The target is arsenate reductase from Pseudomonadota.

Target sequence: MDVTIWHNPACSNSRGALKLIRDAGFEPVVIDYLGNPPDAATLRQVLAESRLHAQELVRSKEALFAELGLDGADDATLLAAMSEHPRLINRPVVRTAKGTRLCRPPETVLEIL

Starting binder sequence: GYEYEGETIYVYDDGKDGEYVVASVDTDTNPNKPILVFDVYDKNDEEADFEGFTLDIGGEKFTEENAEEIVEKYEDEIEEVAKRALKAFRAR

Folding the sequences together gives this model.
Amino acid sequence: MDVTIWHNPACSNSRGALKLIRDAGFEPVVIDYLGNPPDAATLRQVLAESRLHAQELVRSKEALFAELGLDGADDATLLAAMSEHPRLINRPVVRTAKGTRLCRPPETVLEIL
Amino acid sequence: GYEYEGETIYVYDDGKDGEYVVASVDTDTNPNKPILVFDVYDKNDEEADFEGFTLDIGGEKFTEENAEEIVEKYEDEIEEVAKRALKAFRAR
Repeated sequence: MDVTIWHNPACSNSRGALKLIRDAGFEPVVIDYLGNPPDAATLRQVLAESRLHAQELVRSKEALFAELGLDGADDATLLAAMSEHPRLINRPVVRTAKGTRLCRPPETVLEIL
Repeated sequence: GYEYEGETIYVYDDGKDGEYVVASVDTDTNPNKPILVFDVYDKNDEEADFEGFTLDIGGEKFTEENAEEIVEKYEDEIEEVAKRALKAFRAR
């Protein structure tokens, strides 16, 4: 089964999910989403697959979120912001044939392995 | 100070509020390019939901045999990053 993880090594949830994927016997495609960001179409697919609203995927703890005035913004505005500024994308996003999850906490990944 | 236990190579604790920083080796991101990762733990020994810091150790191979030498070589950088991580966590 193909497994993809949008990974940030500075994030313990991201490292934790990656370890759980490998301990379960899968070799994931590890995407440096900060250096190789998803486009808007991919972000829309992830939101649909995970059944998340854009507010649940955006990392509102980022200083850039406040600087761009994104508090209270609609889904289209948040999606455009995450497309343009990938550090606004919360992590890790894990995609498998069984589903897509924002794995916070990391154990959430076990639902889709 | 310095401590090695499994993957943990350094613990920084400034004696305030019970919070501390653990530096560990990450080989999962890229097994051919290990890095140091810095996580903050709260007074209950629970890992904080906080974006930690990383430190590039210049492509150094990391083994149990050379862990102490690597910590000694990068000690100033490790301590500086750990202090910054703890300060950033407390400012949030």

All structures described here were generated by modelling, and all effects on binding were predicted from them, not measured.

The first design changed D to E at position 39 of the starting binder, which served as the initial template. D39, on the binder's third strand, formed a salt bridge with R15 in a target helix. The predicted effect was strongly negative, and the substitution was not kept. The complex could no longer be modelled with confidence. Since E preserves the charge, its extra methylene group may have put the carboxylate in an unsuitable place.

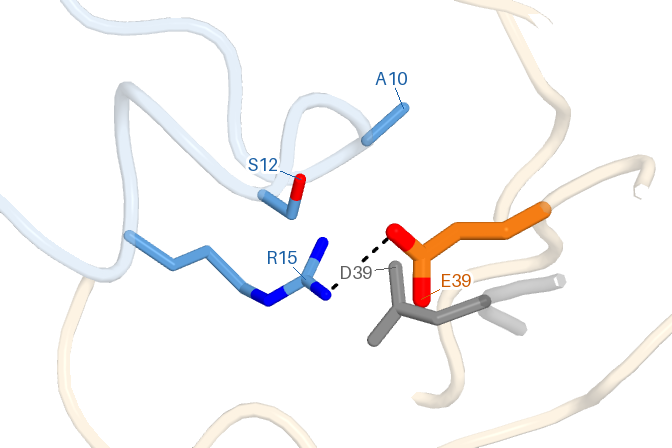
D to E at position 39 near target A10, S12 and R15, with the old side chain in gray, the new one in orange and target residues in blue. Only one of the repeated predictions is pictured each time, with dashes for its possible hydrogen bonds; the text follows the consensus of the predictions, so the two can differ.

The next design changed E to I at position 47, a binder loop residue that was hydrogen-bonded to target S12. Predicted binding was essentially unchanged, and the template stayed as it was. I47 rested against S12 instead, suggesting that the hydrogen bond was worth little or that nonpolar contact could make up for it.

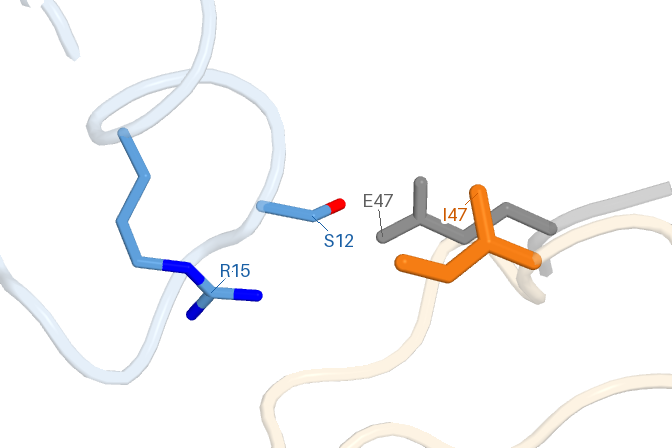
E to I at position 47, beside target S12 and R15.

Two substitutions were then combined, T to V at position 54 and V to K at position 71. T54, on the binder's fourth strand, lay against target A10, while V71, in its first helix, had no persistent contact with the target. This design was predicted to bind more tightly and became the template. V54 touched both P9 and A10 of the target, and K71 remained outside the interface. Exchanging a hydroxyl for a methyl group plausibly suited this small nonpolar patch, although the share of each substitution could not be separated.

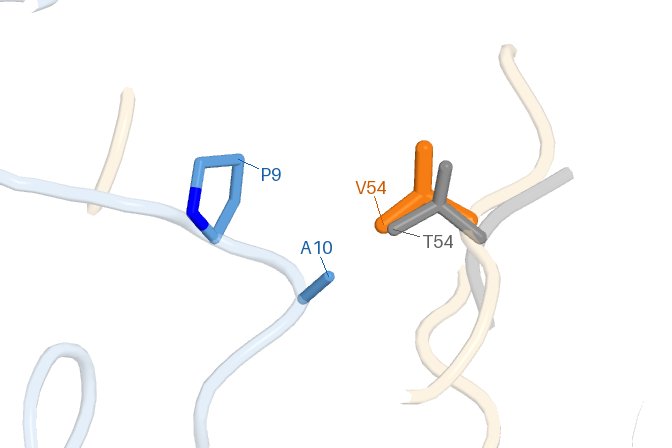
T to V at position 54, beside target P9 and A10.

Another design changed D to N at position 49 and E to R at position 51, both in a binder loop. D49 formed salt bridges with target K61 and R104. E51 paired with target R91, hydrogen-bonded to N8 and touched A10, though it also lay near the like-charged E62. The calculation strongly disfavored this design, and it was discarded. No reliable binding arrangement emerged. Neutralizing one acid and reversing the other probably left the loop poorly matched to a largely basic surface.

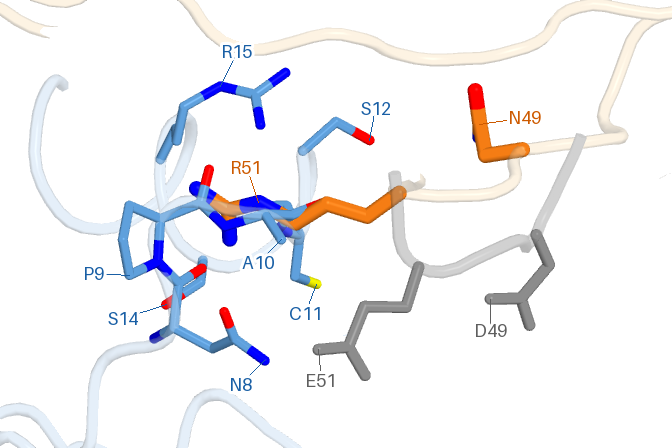
D to N at position 49 and E to R at position 51, overlaid on the earlier pose, with target residues including N8, A10 and R15.

P to Y at position 31 was paired with D to S at position 49. The binder's loop residue P31 only grazed target R22, whereas D49 held the salt bridges to K61 and R104. The pair was expected to reduce affinity sharply and was not retained. The model left the binder's placement uncertain. Either the loss of the charge or the replacement of a conformationally restricted proline could have been responsible.

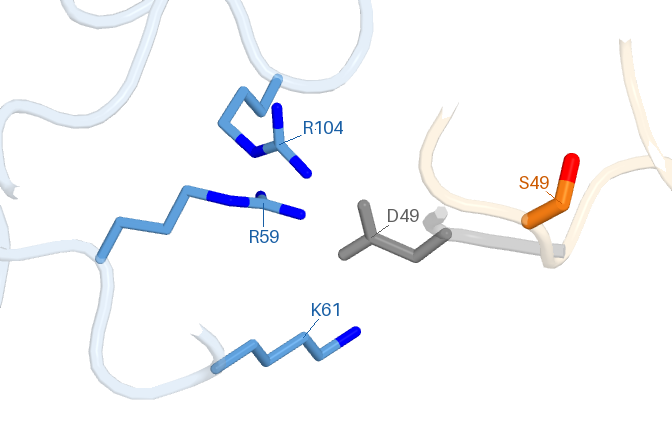
D to S at position 49, overlaid on the earlier pose near target R59, K61 and R104.

The following design changed only P to K at position 31, again at the site of marginal contact with target R22. Predicted binding was greatly reduced, so the template kept P31. There was no dependable model of the complex, and so slight an original contact did not explain the loss. Proline may have shaped the loop carrying the binder's interface residues D28 and T29, and a lysine near R22 may also have been repelled.

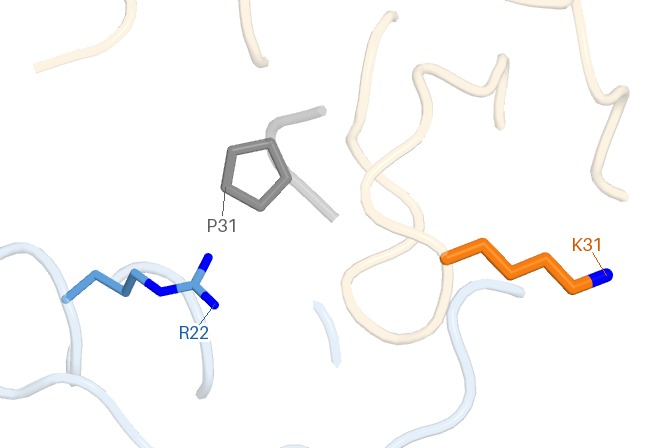
P to K at position 31, overlaid on the earlier pose beside target R22.

D to E at position 26 was next combined with D to E at position 39. These residues, on the binder's second and third strands, both met target R15, D26 by packing and D39 through its salt bridge. The design was predicted to bind far more weakly and was set aside. It gave no well-defined complex. Because E39 alone had done the same, the result said little about position 26.

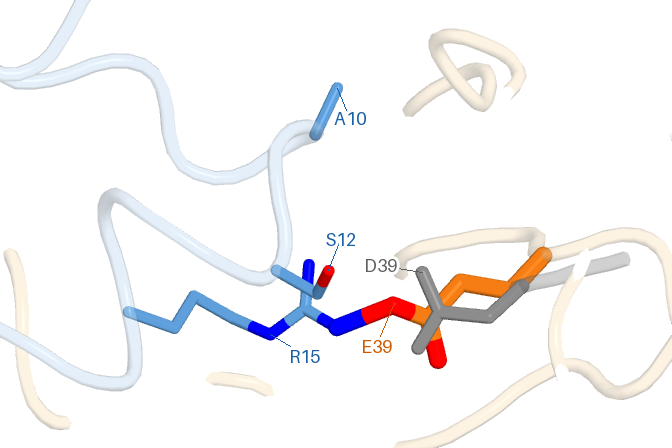
D to E at position 39, near target A10, S12 and R15.

A further design changed T to I at position 29 and E to Q at position 47. The binder's loop residue T29 hydrogen-bonded to target H7 and lay against H7 and P9, while E47 bonded to S12. The predicted effect was strongly negative, and neither substitution was kept. The binder could not be placed with confidence. Position 47 had already tolerated an uncharged residue, so loss of the T29 hydroxyl or crowding by isoleucine seemed the likelier cause, though neither was tested separately.

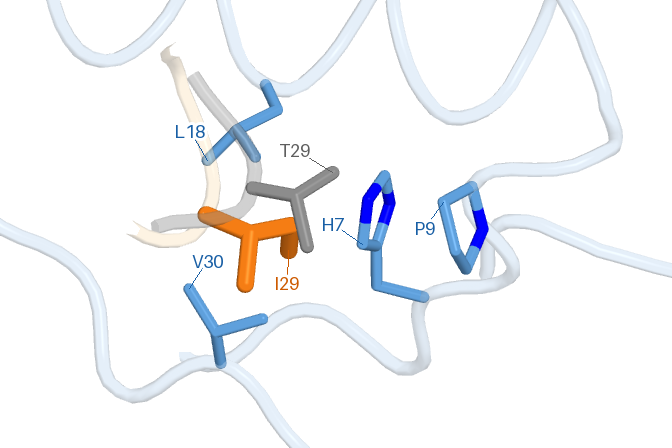
T to I at position 29, overlaid on the earlier pose among target H7, P9, L18 and V30.

The next substitution was D to T at position 39, the binder's salt-bridge partner for target R15. It was expected to reduce affinity and was not adopted. T39 made only glancing contact with R15, which now paired with the binder's E47 in place of that residue's bond to S12. Binder residues D26 and V37 shifted their contacts from R15 to P9. The rearrangement apparently fell short of compensating. Taken with the E39 result, this suggested that the position needed both a negative charge and a short reach.

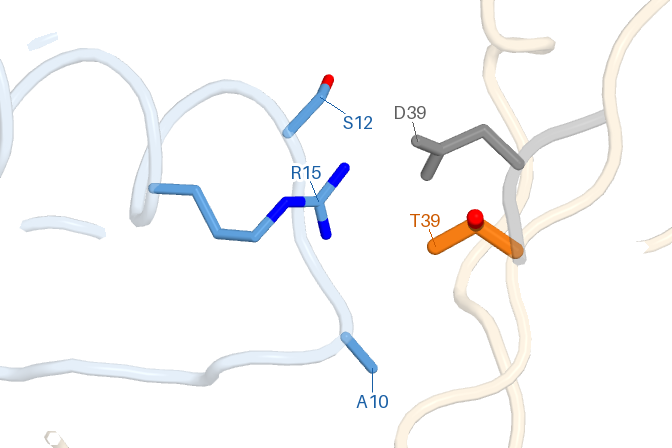
D to T at position 39, near target A10, S12 and R15.

E to K at position 51 was then examined alone. The binder's E51 touched target N8 and A10 and paired with R91, with E62 close by. This design was heavily disfavored by the calculation, leaving the template unchanged. No trustworthy pose was obtained. Although lysine might in principle have paired with E62, the attraction to R91 appeared to matter more, and reversing the charge would have turned it into repulsion.

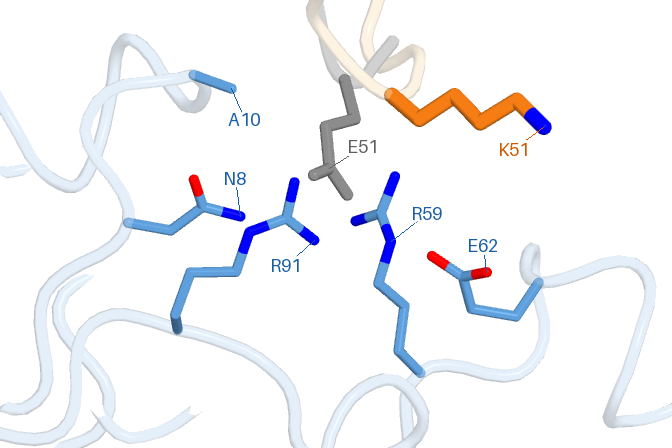
E to K at position 51, among target N8, A10, R59, E62 and R91.

Another design changed V to S at position 54, where the binder's valine covered target P9 and A10. Predicted binding fell steeply, and V54 was retained. S54 made no lasting contact with the target, and the binder's E51 lost its contact with A10 while gaining a salt bridge to R59. Serine was probably too small and polar for the patch. It also lacks the β-branching that makes both threonine and valine well suited to a strand.

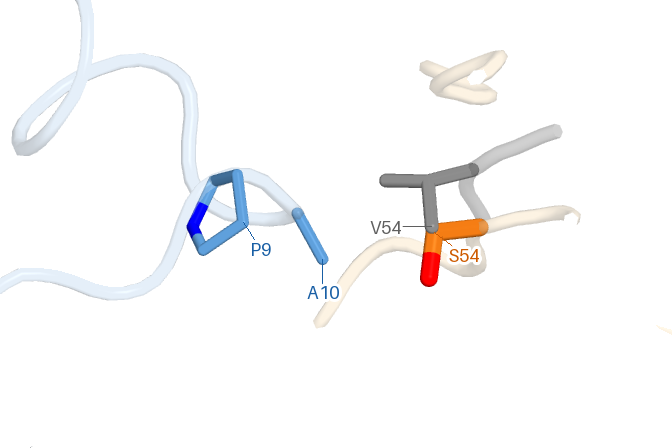
V to S at position 54, beside target P9 and A10.

P to R at position 31 was combined with D to S at position 49. In the template, P31 brushed target R22 and D49 paired with K61 and R104. Much weaker binding was predicted, and the design was dropped. The binder's position on the target was again unresolved. A basic residue at position 31 had been damaging by itself, so the cost of removing D49 remained unknown.

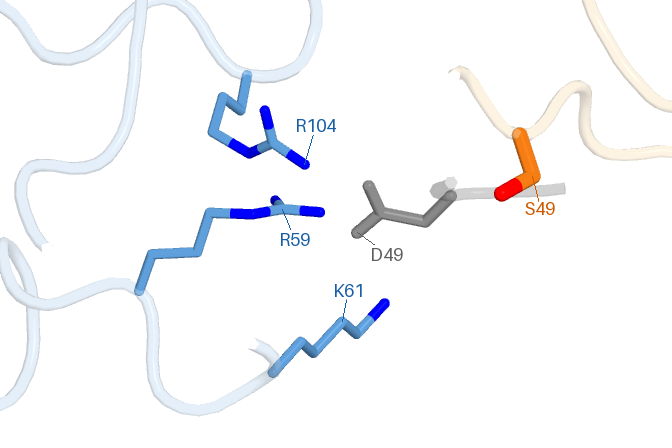
D to S at position 49, overlaid on the earlier pose near target R59, K61 and R104.

The following design changed G to S at position 1 and E to D at position 51. G1, at the binder's N terminus, had no regular target contact, while E51 engaged target N8, A10 and R91. Predicted binding was about the same, and the template was not replaced. S1 made no consistent contact either. D51 gave up N8 and A10 but kept the R91 salt bridge and remained near E62, and the binder's P31 settled against R22. Charge thus seemed more important than length at position 51.

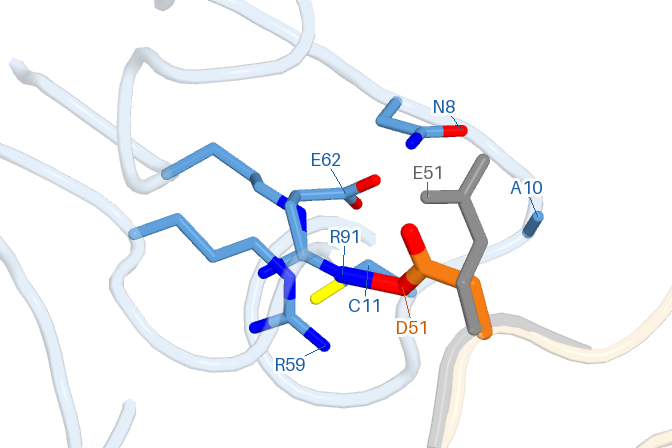
E to D at position 51, among target N8, A10, R59, E62 and R91.

V to D at position 37 was then paired with G to A at position 52. V37, on the binder's third strand, packed against target R15, and the loop residue G52 formed a backbone-to-backbone hydrogen bond with target A10. The predicted effect was severely negative, and both original residues stayed. Modelling produced no convincing complex. Aspartate is a poor strand former and offers little nonpolar surface, while an added methyl group at position 52 could have obstructed the close backbone approach. Either might have sufficed.

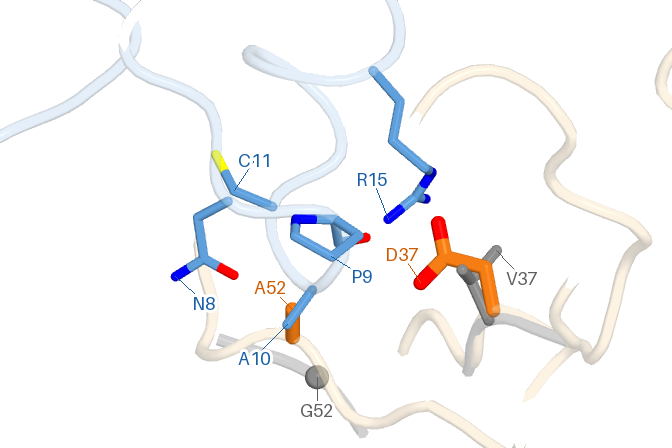
V to D at position 37 and G to A at position 52, overlaid on the earlier pose near target P9, A10 and R15.

A further design changed P to F at position 31 and E to K at position 51, replacing the binder's light contact with target R22 and its acidic partner for R91. It was expected to reduce affinity greatly and was not carried forward. The binding arrangement was uncertain. K51 alone had been enough to produce such a result, so the phenylalanine could not be judged.

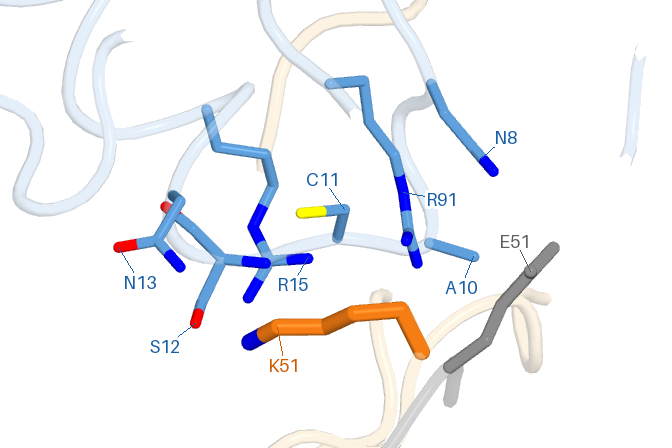
E to K at position 51, overlaid on the earlier pose with target residues including N8, A10 and R91.

E to D at position 47 was combined with E to D at position 51. The binder's E47 bonded to target S12, and E51 contacted N8, A10 and R91. The calculation favored this design, which became the new template. D47 had no stable target contact, whereas D51, though still near E62, formed salt bridges with both R59 and R91. Elsewhere, binder Y2 met target P106 and binder P31 lay against R22. Sharing a carboxylate between the arginines may have helped, but D51 had brought no gain when paired with S1, so the benefit could be assigned only to the combination.

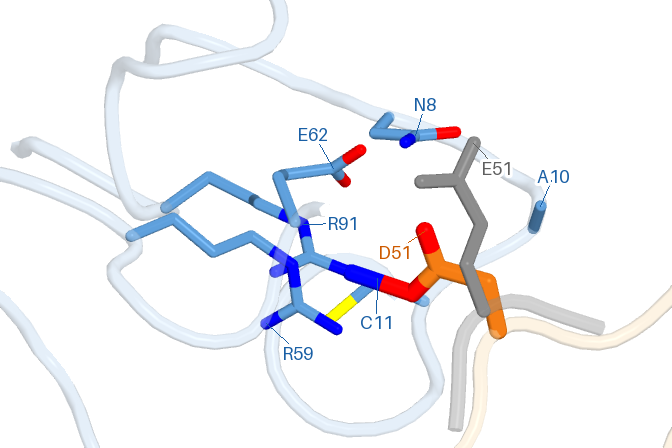
E to D at position 51, among target N8, A10, R59, E62 and R91.

The next design changed E to D at position 5 and F to L at position 50, both in binder loops. E5 just reached target K19, and F50 had no sustained target contact. Predicted binding was reduced, and the template stood. D5 no longer reached K19, L50 skimmed R59, and the binder's Y2 lost its contact with P106. These small differences did not clearly explain the result, although F50 may have supported the loop between D49 and D51.

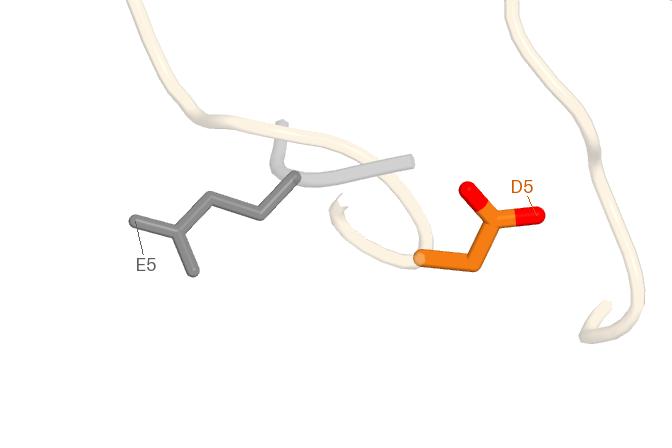
E to D at position 5, with the old binder overlaid on the new pose and no target residue close enough to be drawn.

G to S at position 1 was then made alone, on the template carrying D47 and D51. The terminal glycine had no settled contact with the target. This substitution was expected to enhance affinity and was kept. S1 hydrogen-bonded to target D23 through both its backbone and its side chain. The binder's Y2 left P106 to lie against R22 and hydrogen-bond to E27, while binder D26 and D28 lost contacts with R15 and K19, respectively. Serine probably helped anchor the terminus against the target helix. It had made no such bonds in the earlier design, so its value appeared to depend on the surrounding sequence.

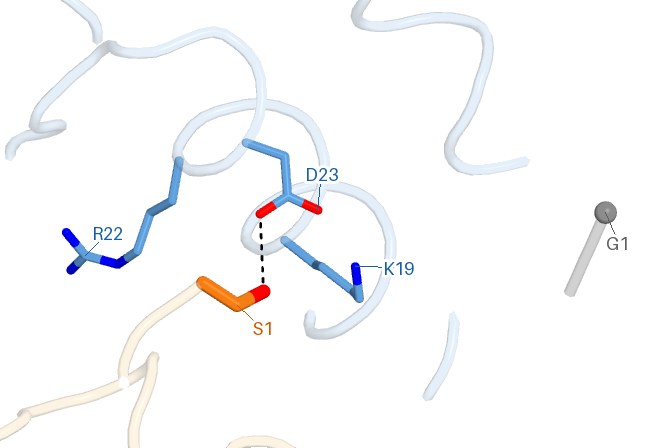
G to S at position 1, with the old binder overlaid on the new pose near target K19, R22 and D23.

This design was the best overall, with a confidently modelled interface and much tighter predicted binding than the starting binder. It carried G to S at position 1, E to D at positions 47 and 51, T to V at position 54 and V to K at position 71.

Final binder sequence: SYEYEGETIYVYDDGKDGEYVVASVDTDTNPNKPILVFDVYDKNDEDADFDGFVLDIGGEKFTEENAEEIKEKYEDEIEEVAKRALKAFRAR

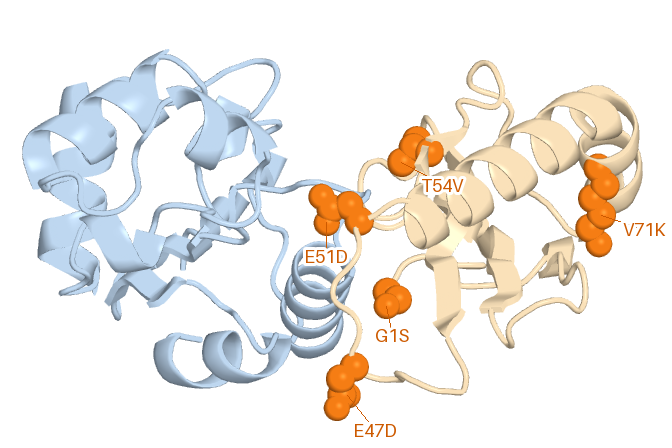
The whole final complex, with the target in pale blue, the binder in pale orange and side chains that differ from the start as orange spheres.

Overall, the predictions favored a binder that met this target's basic residues with short acidic side chains. The clearest cases were binder D39 opposite R15 and an acid at position 51 opposite R91, with D51 also reaching R59 in the best design. D49 paired with target K61 and R104, and every design lacking it was disfavored, although it was never changed alone.

Around the target's H7 to A10 loop, the models favored a close fit. Binder T29 supplied a hydrogen bond to H7, I35 and V54 placed branched nonpolar side chains on P9 and A10, respectively, and G52 bonded to the A10 backbone. Along the helical surface, binder V37 lay against R15 and D28 against L18 and R22, while S1 and Y2 offered hydrogen bonds to D23 and E27. Binder position 47 was comparatively permissive.

The calculations argued against lengthening or neutralizing the binder's D39, placing a positive charge at position 51, or putting a small polar residue at position 54. They also favored keeping P31 despite its modest contact with the target and, on the weaker evidence of paired substitutions, leaving T29, V37 and G52 intact.